The target is the ribonuclease P protein component from Actinomycetota.

Target sequence: MLARENRLRTAEDFRSTMKHGRKATNQHLVIYLNRVDSPHPPRFGFVVAKTVGSAVQRNLVKRRSRAAIRERLSSFQTGDSLVLRALPGLPGLSWNEFLEELDQSLAKLAVSEIR

Starting nanobody, numbered sequentially along the chain: QGQLVESGGGLVQPGGSLRLSCADAGDFSSWYQRAWYRQAPGKERELVARIYGSSYTDYADFVKGRFTISRDNAKSTLYLQMNSLKPEDTAMYYCARGKLLLPTPDYWGQGTRVTVSA

Computed backbone of the complex, before any changes:
């Protein structure tokens, strides 16, 4: 359950985030983070292509991703835009496995931020 | 309220070892960065080692492989294994926690003293 103000809205927003953002690739997901000096609240988008699974599985991935991001909002700041792109296999992970992959990917971005 | 409690400091001879511990009674989740900082008298507090989430680590240049940061989720404890200690490692050592994607810690322990001398 992610507030409307925290959602990426347009195809251009997704494209810009994925083009200009820093990227962390894991086995079952990719995250892109674009951090700019802007007053907008942190915004998040989720890309779950049909190759990821059935409609039920894709909806599960979206719900899990929104819930996980909502719990982590305090790690983001104004001007942040993030895209999570699901890869095949992601629906098959347990909740804890999903969170571990997400947090590992966010940690990769945190290291890149310092350098 | 969550708090960070350091232990394991003490007096040790040059070349010796200590293991520092930091118990986090509050929130030991992986969506934080956790770090050890140190401060010698008259000097600014400086980063020693940092762990991002569960596995990504970063070390100050002066560590040069002598120290290892780690975490034990079952015990909600952050560790710093310090080997080959030198007199210049003498300082107060602080455990810290911060938001994973923000640059500075926002919560600090009280510190544990490490003294390295003959």
């Amino acid at each position: 359950m992610l507030a409307r103000e925290n959602r990426l809205r347009t195809a251009e927003d997704f494209r810009s985030t994925m083009k200009h953002g820093r990227k962390a690739t894991n086995q079952h997901l990719v995250i892109y983070l674009n951090r700019v000096d802007s007053p907008h609240p942190p915004r998040f988008g989720f890309v779950v292509a049909k190759t990821v699974g059935s409609a039920v599985q894709r909806n599960l991935v979206k719900r899990r991703s929104r819930a996980a991001i909502r719990e982590r909002l305090s790690s983001f700041q104004t001007g942040d835009s993030l895209v999570l792109r699901a890869l095949p296999g992601l629906p098959g992970l347990s909740w804890n496995e999903f969170l571990e992959e997400l947090d590992q990917s966010l940690a990769k971005l945190a290291v890149s931020e310092i350098r | 309220q969550g708090q960070l409690v350091e232990s394991g400091g003490g007096l040790v001879q040059p070349g010796g070892s200590l293991r520092l511990s930091c118990a986090d009674a509050g929130d030991f989740s992986s969506w934080y960065q956790r770090a050890w900082y140190r401060q010698a008298p008259g000097k600014e507090r400086e980063l020693v080692a940092r762990i991002y989430g569960s596995s990504y680590t970063d070390y100050a240049d002066f560590v040069k492989g002598r120290f290892t940061i780690s975490r034990d989720n079952a015990k909600s404890t952050l560790y710093l294994q310090m080997n080959s200690l030198k007199p210049e490692d003498t300082a107060m050592y602080y455990c810290a926690r911060g938001k994973l994607l923000l640059p500075t810690p926002d919560y600090w322990g009280q510190g544990t003293r490490v003294t390295v001398s003959a």

All structures described here, and all gains, losses and ties in binding, are computational estimates rather than measurements.

The first mutant makes Y52V, D58Y and L102G in the starting binder, which is our template until something improves on it. Binder Tyr52, in CDR2, lies against the target's helical residues Ala107, Ala110, Val111 and Ile114. Binder Asp58 has no steady partner, and Leu102, in CDR3, touches target Gln77. With these edits in place, the binder is predicted to underperform the template. No reliable bound structure emerges. Valine may cover too little of the helix, but the three edits cannot be separated.

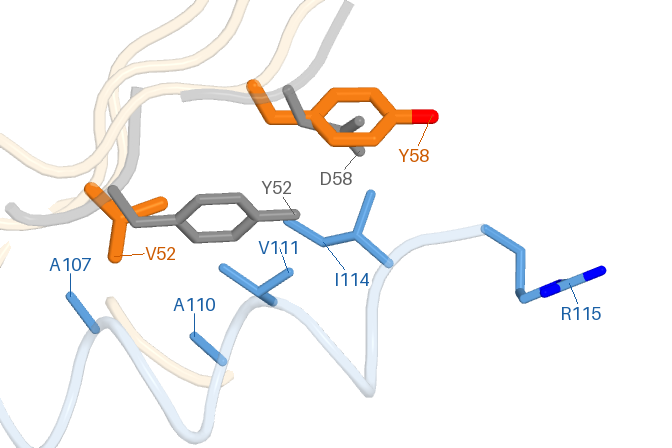
Y52V and D58Y near target Ala107, Val111, Ile114 and Arg115, with old side chains gray, new ones orange and target residues blue. These views use one predicted model apiece and draw its polar contacts as dashes; the discussion ignores those that don't recur across predictions.

Next come K99T, L100N and L102H, all in CDR3. Binder Lys99 rests on target Ser74 and Ser75, Leu100 touches target Leu106 and makes a backbone hydrogen bond to Ser75, and Leu102 meets target Gln77. This mutant is predicted to be a far worse binder than the template. Its placement is uncertain, though trading leucines for polar residues plausibly costs hydrophobic burial.

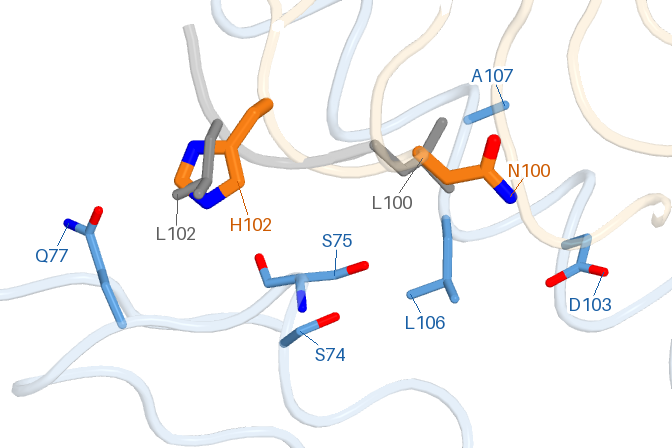
L100N and L102H with target Ser75, Gln77, Leu106 and Ala107.

S30H, K99Q and L102S replace the CDR1 serine that hydrogen-bonds to target Asp103, along with the CDR3 residues touching target Ser74, Ser75 and Gln77. Relative to the template, these edits weaken the predicted association. The modelled complex is too uncertain to show which change matters.

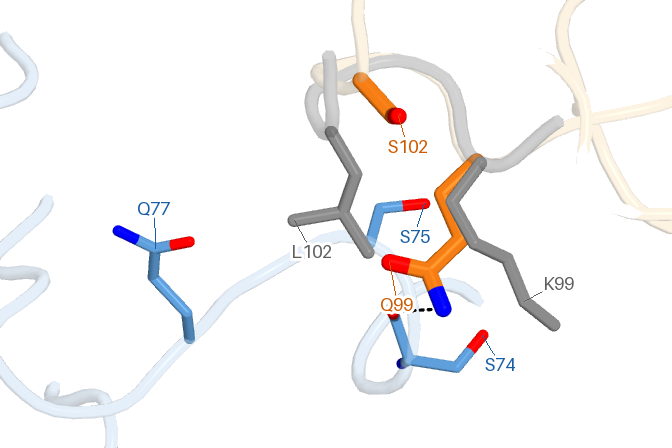
K99Q and L102S beside target Ser74, Ser75 and Gln77.

Now take W31R, Y52L and L102R. Binder Trp31, in CDR1, leans on target Arg72, Tyr52 covers the target helix from Ala107 to Ile114, and Leu102 touches target Gln77. If you make these edits, predicted binding goes up sharply, and this mutant becomes the template. Binder Arg31 forms a salt bridge with target Glu71 while still lying against Arg72, despite their like charges. Binder Leu52 keeps nonpolar contact with target Ala107, Val111 and Ile114, and Arg102 hydrogen-bonds to the target backbone at Ser74 and Phe76. Arginine is long and rich in hydrogen-bond donors, which suits both carboxylates and backbone carbonyls. These new polar contacts probably help, but the gain belongs to the edits as a group.

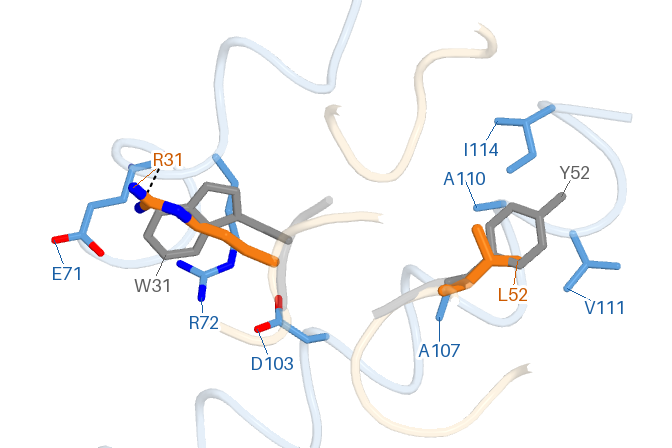
Y52L and W31R with target Glu71, Arg72, Ala107, Val111 and Ile114.

On this template we make Q33V, L52D and R102T. Binder Gln33 only grazes target Ile114, whereas Leu52 sits on the target's nonpolar helix face and Arg102 bonds to its backbone. The prediction for this mutant versus the template: much weaker. No dependable arrangement is found. Aspartate would put a charge against hydrophobic side chains, and threonine is probably too short to replace arginine's bonds.

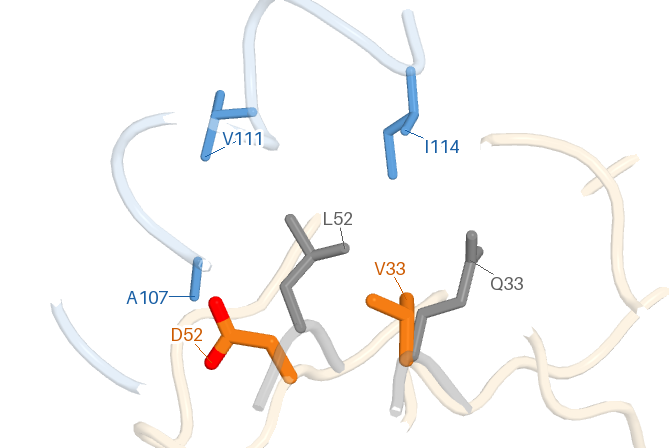
L52D and Q33V, laid onto the template's pose, near target Ala107, Val111 and Ile114.

L101I changes a single CDR3 residue. Binder Leu101 nestles among target Ser75, Phe76, Leu109 and Ala110, with a backbone hydrogen bond to Arg35. What this edit does to predicted binding is weaken it. Isoleucine reaches much the same pocket, touching target Leu106 instead of Leu109, but the Arg35 bond disappears and CDR2 loses contacts along the target helix. Branching close to the backbone may change how the whole binder sits.

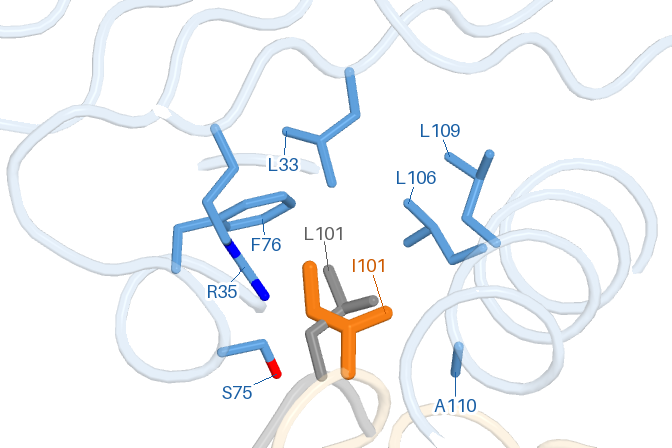
L101I among target Arg35, Ser75, Phe76, Leu106, Leu109 and Ala110.

L101H replaces the same leucine, between target Phe76 and Ala110, with an imidazole side chain. With histidine in place, the binder is predicted to fall far short of the template. Its contacts cannot be assigned with confidence, but a polar ring is likely a poor partner for this largely hydrophobic pocket.

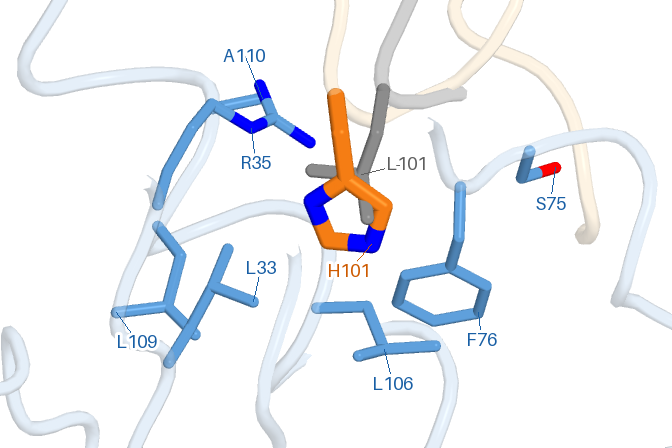
L101H with target Leu33, Phe76, Leu106 and Leu109.

R102Y exchanges the binder arginine that bonds to the backbone of target Ser74 and Phe76. The mutant is expected to be a worse binder than the template. Tyrosine rests against target Ser75 and makes neither bond. Binder Leu52 also leaves target Ile114, and binder Ser54 loses its hydrogen bond to target Glu100. This single edit suggests that arginine's backbone bonding is worth more here than aromatic packing.

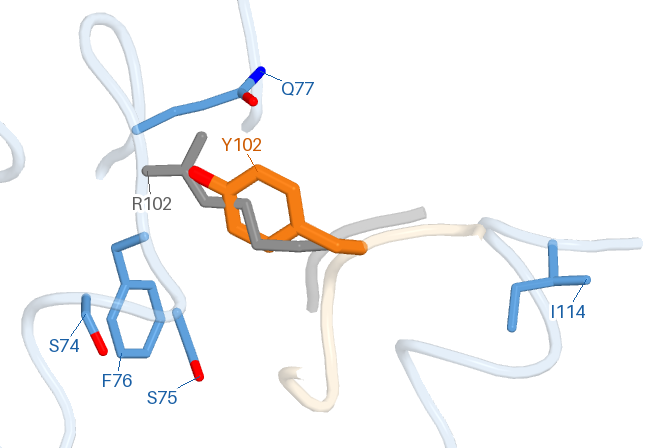
R102Y beside target Ser74, Ser75, Phe76 and Gln77.

S54Q, L101N and R102T alter the CDR2 serine bonded to target Glu100, the leucine in the pocket and the arginine at the target backbone. Relative to the template, they greatly weaken the computed association. The binder finds no well-defined position. A polar amide in the pocket could fail as histidine does, although the other edits may contribute.

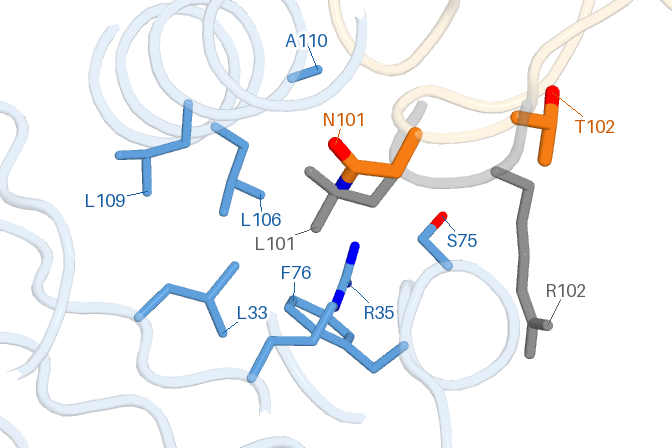
L101N and R102T with target Arg35, Ser75, Phe76 and Leu109.

Consider R31G, R50T and L52N. Binder Arg31 pairs with target Glu71, Arg50 touches target Ile114, and Leu52 contacts target Ala107, Val111 and Ile114. If you make these edits, predicted binding drops steeply. There is no trustworthy structure to inspect, but glycine cannot form the salt bridge, and small polar residues presumably cover the nonpolar helix poorly.

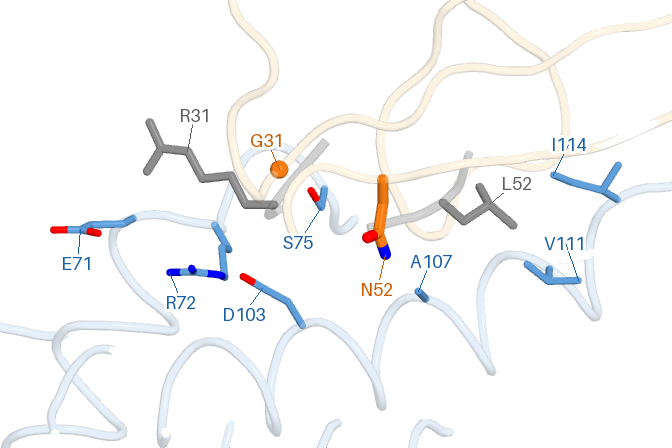
R31G and L52N near target Glu71, Arg72, Ala107, Val111 and Ile114.

L100I moves the branch point of binder Leu100, which in this template touches target Ala107 and makes a backbone hydrogen bond to Ser75. The prediction for this mutant versus the template: about equivalent. Isoleucine keeps that bond and lies against target Asp103 and Leu106. Binder Leu101 loses its bond to target Arg35, and Leu52 its contact with target Ile114, while binder Arg31 no longer brings its charge close to target Arg72. Gains and losses may cancel, and the template keeps leucine.

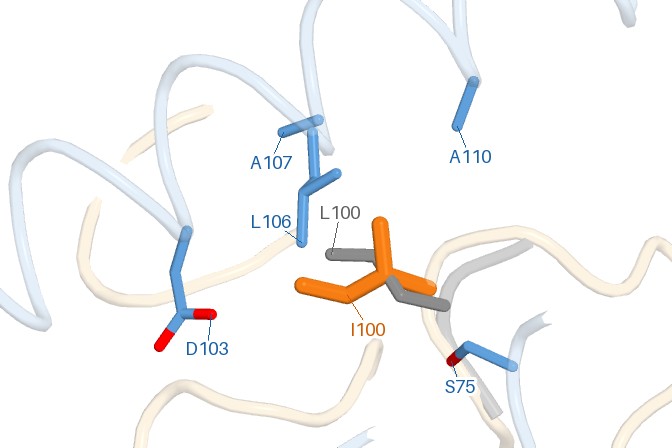
L100I with target Ser75, Asp103, Leu106 and Ala107.

K99R swaps one positive side chain for another where binder Lys99 lies along target Ser74 and Ser75. What this does to predicted binding is leave it about as it is. Arginine touches the same serines and adds no hydrogen bond, so its guanidinium apparently offers nothing extra. Lysine stays.

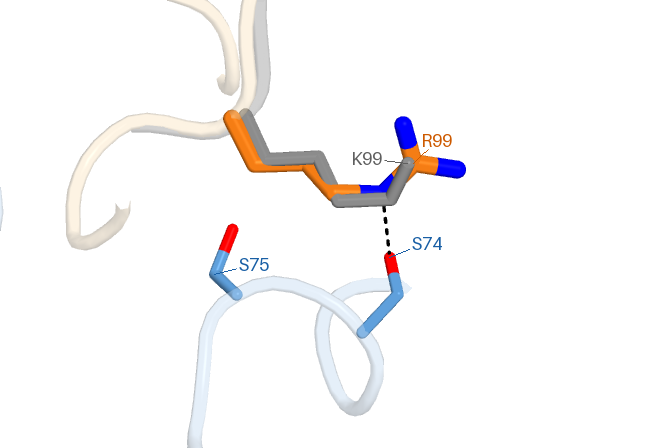
K99R beside target Ser74 and Ser75.

L101F puts an aromatic ring where binder Leu101 meets target Ser75, Phe76, Leu109 and Ala110. With phenylalanine in place, the binder roughly matches the template in predicted binding. The ring also reaches target Leu33, Arg35, Leu106 and Glu113, and binder Ser54 gains hydrogen bonding to target Gln104. However, the backbone bond to target Arg35 goes, as does the bond from binder Ser30 to target Asp103. The pocket seems to accept a larger hydrophobe without net benefit, and the edit is not kept. Since this mutant does without the Arg35 bond, its loss alone is unlikely to explain L101I.

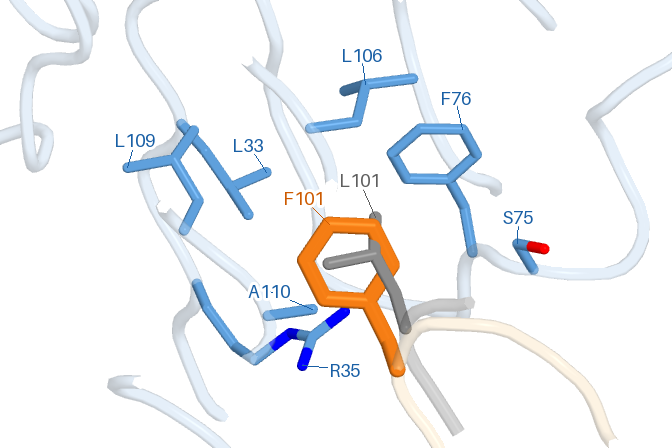
L101F among target Leu33, Arg35, Phe76, Leu106, Leu109 and Ala110.

L100M returns to the binder leucine that touches target Ala107 and bonds to Ser75. This mutant is predicted to be a better binder than the template, and takes its place. Methionine keeps the backbone bond and spans both target Leu106 and Ala107. Binder Arg102 gains contact with target Ser75, although Leu52 parts from target Ile114. A flexible, unbranched side chain probably follows this helix surface more closely.

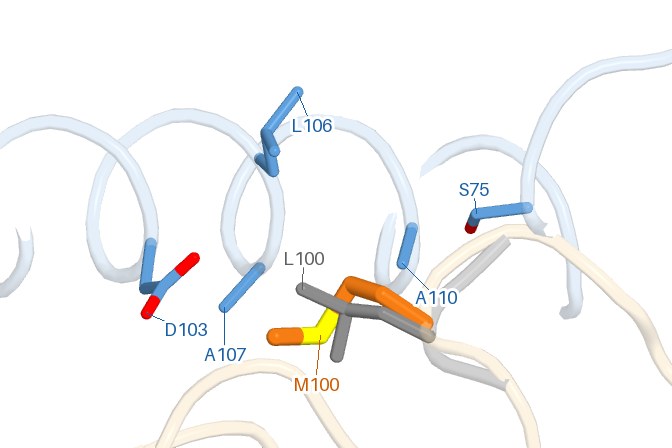
L100M with target Ser75, Leu106, Ala107 and Ala110.

S30N, S55T and Y56T involve CDR1 and CDR2. Binder Ser30 hydrogen-bonds to target Asp103, Ser55 has no lasting contact, and Tyr56 lies over target Ala107, Lys108 and Val111. Relative to the template, these edits strengthen the predicted association, and all are carried forward. Binder Asn30 bonds to target Glu100, Thr55 remains free, and Thr56 touches only target Ala107. In CDR3, Leu101 now reaches target Leu33 and Pro103 meets target Ile114. The binder may settle more closely around CDR3 as it gives up contact with target Val111, but no single edit can take the credit.

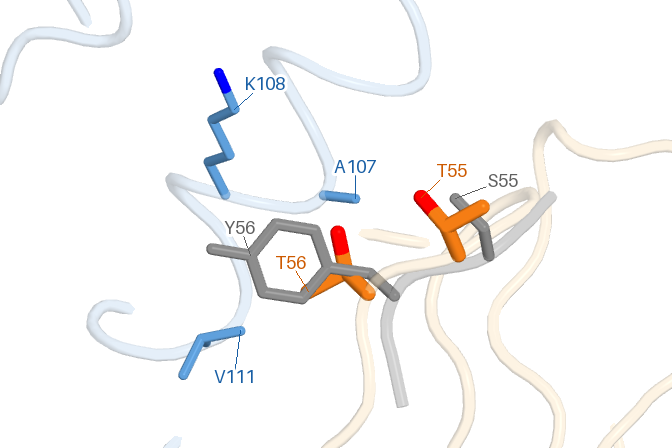
Y56T and S55T near target Ala107, Lys108 and Val111.

Next are S54N, D58Q and L101E. Binder Ser54 bonds to target Glu100, Asp58 now forms a salt bridge with target Arg115, and Leu101 sits among target Leu33, Ser75, Phe76 and Ala110. If you make these edits, expected binding falls a long way. No convincing complex results. Burying glutamate in a nonpolar pocket would be costly, and neutral glutamine cannot maintain the salt bridge.

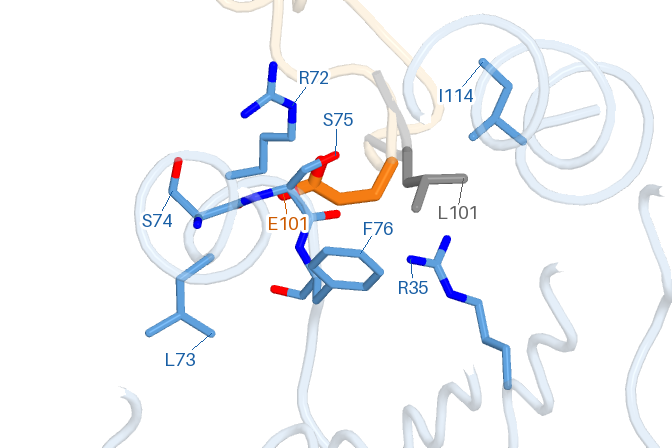
L101E, laid onto the template's pose, near target Arg35, Ser75 and Phe76.

M100I replaces the binder methionine that spans target Leu106 and Ala107 and bonds to Ser75. The prediction for this mutant versus the template: much weaker. Isoleucine keeps the backbone bond and the Ala107 contact but misses Leu106. Its neighbours in the binder loosen too: Leu101 loses a backbone bond to target Ser75, Arg102 leaves target Gln77, and Pro103 leaves target Ile114. Recall that isoleucine ties with leucine in an earlier template. The present CDR3 arrangement may depend on methionine's reach and flexibility, so a residue must be judged in its context.

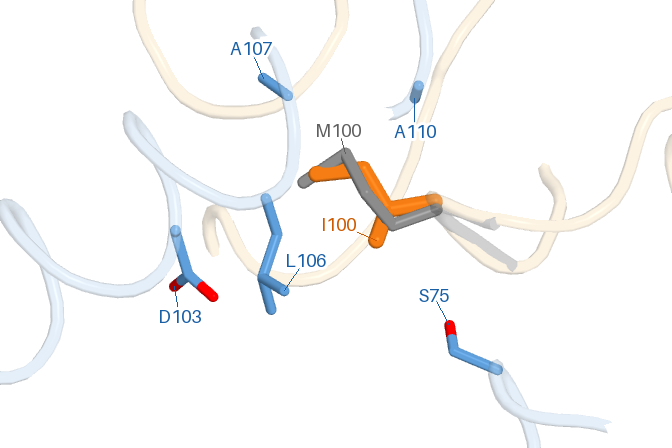
M100I with target Ser75, Asp103, Leu106 and Ala107.

N30Y, G53N and R102T make one edit in each CDR. Binder Asn30 bonds to target Glu100, Gly53 just brushes target Ala107, and Arg102 bonds to the backbone of target Ser74 and Phe76. What these edits do to predicted binding is weaken it greatly. Binder Tyr30 hardly reaches target Asp103, Asn53 touches target Gln104, and Thr102 only skims target Ser74 and Ser75. Binder Ser54 also loses its bond to target Glu100. Some nonpolar contacts appear elsewhere, but they seem unable to make up for the lost hydrogen bonds.

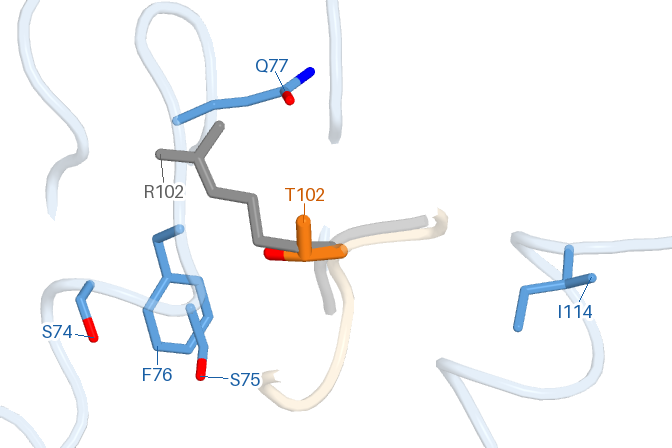
R102T beside target Ser74, Ser75, Phe76 and Gln77.

R31Y replaces binder Arg31, which in this template lies against the like-charged target Arg72 and no longer shows its salt bridge to Glu71. With tyrosine in place, the binder is predicted to underperform the template. Tyrosine still touches target Arg72, and binder Lys99 gains a hydrogen bond to target Ser74. However, binder Leu52 leaves target Ala110, and Leu101 loses its backbone bond to target Ser75. The local contacts do not explain the result, since removing a repulsion ought to help, so the cost may lie in these distant shifts.

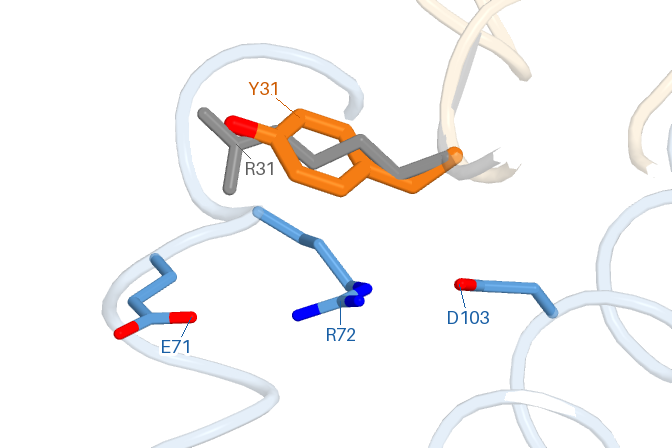
R31Y near target Glu71, Arg72 and Asp103.

The best design overall carries S30N, W31R, Y52L, S55T, Y56T, L100M and L102R. It is predicted to bind far better than the starting nanobody, and its interface is modelled with confidence.

Final sequence: QGQLVESGGGLVQPGGSLRLSCADAGDFSNRYQRAWYRQAPGKERELVARILGSTTTDYADFVKGRFTISRDNAKSTLYLQMNSLKPEDTAMYYCARGKMLRPTPDYWGQGTRVTVSA

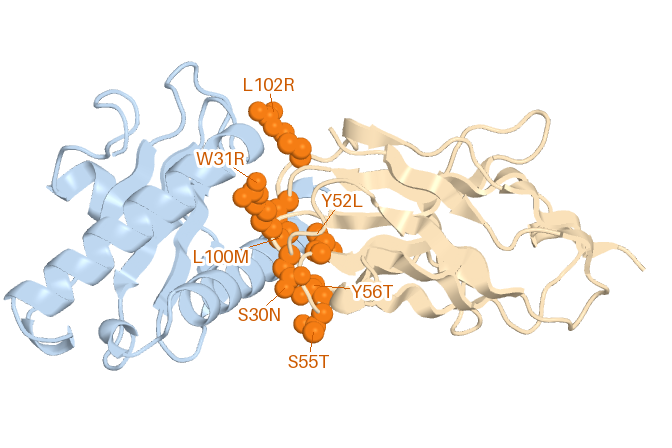
The whole final complex, with the target pale blue, the binder pale orange and the side chains that differ from the start as orange spheres.

Against this target, the predictions favor an interface carried by binder positions 100 to 102 in CDR3. Position 100 does best with flexible methionine against target Leu106 and Ala107. Position 101 calls for leucine or phenylalanine in the pocket around target Leu33, Phe76 and Ala110. Position 102 favors arginine, which can donate hydrogen bonds to the target backbone at Ser74 and Phe76. Nearby, position 99 accepts lysine or arginine, and in CDR1 position 31 prefers arginine to tyrosine.

Support for the remaining choices comes from combined edits and is less certain. The favored binder has leucine at 52 and threonine at 56 against the target helix around Ala107, small hydrogen-bonding residues at 30 and 54 facing target Glu100, and aspartate at 58 opposite target Arg115. The predictions argue against polar or charged residues at binder positions 52 and 101, isoleucine at 101 or in place of Met100, and side chains at 102 that give up the bonds to the target's backbone.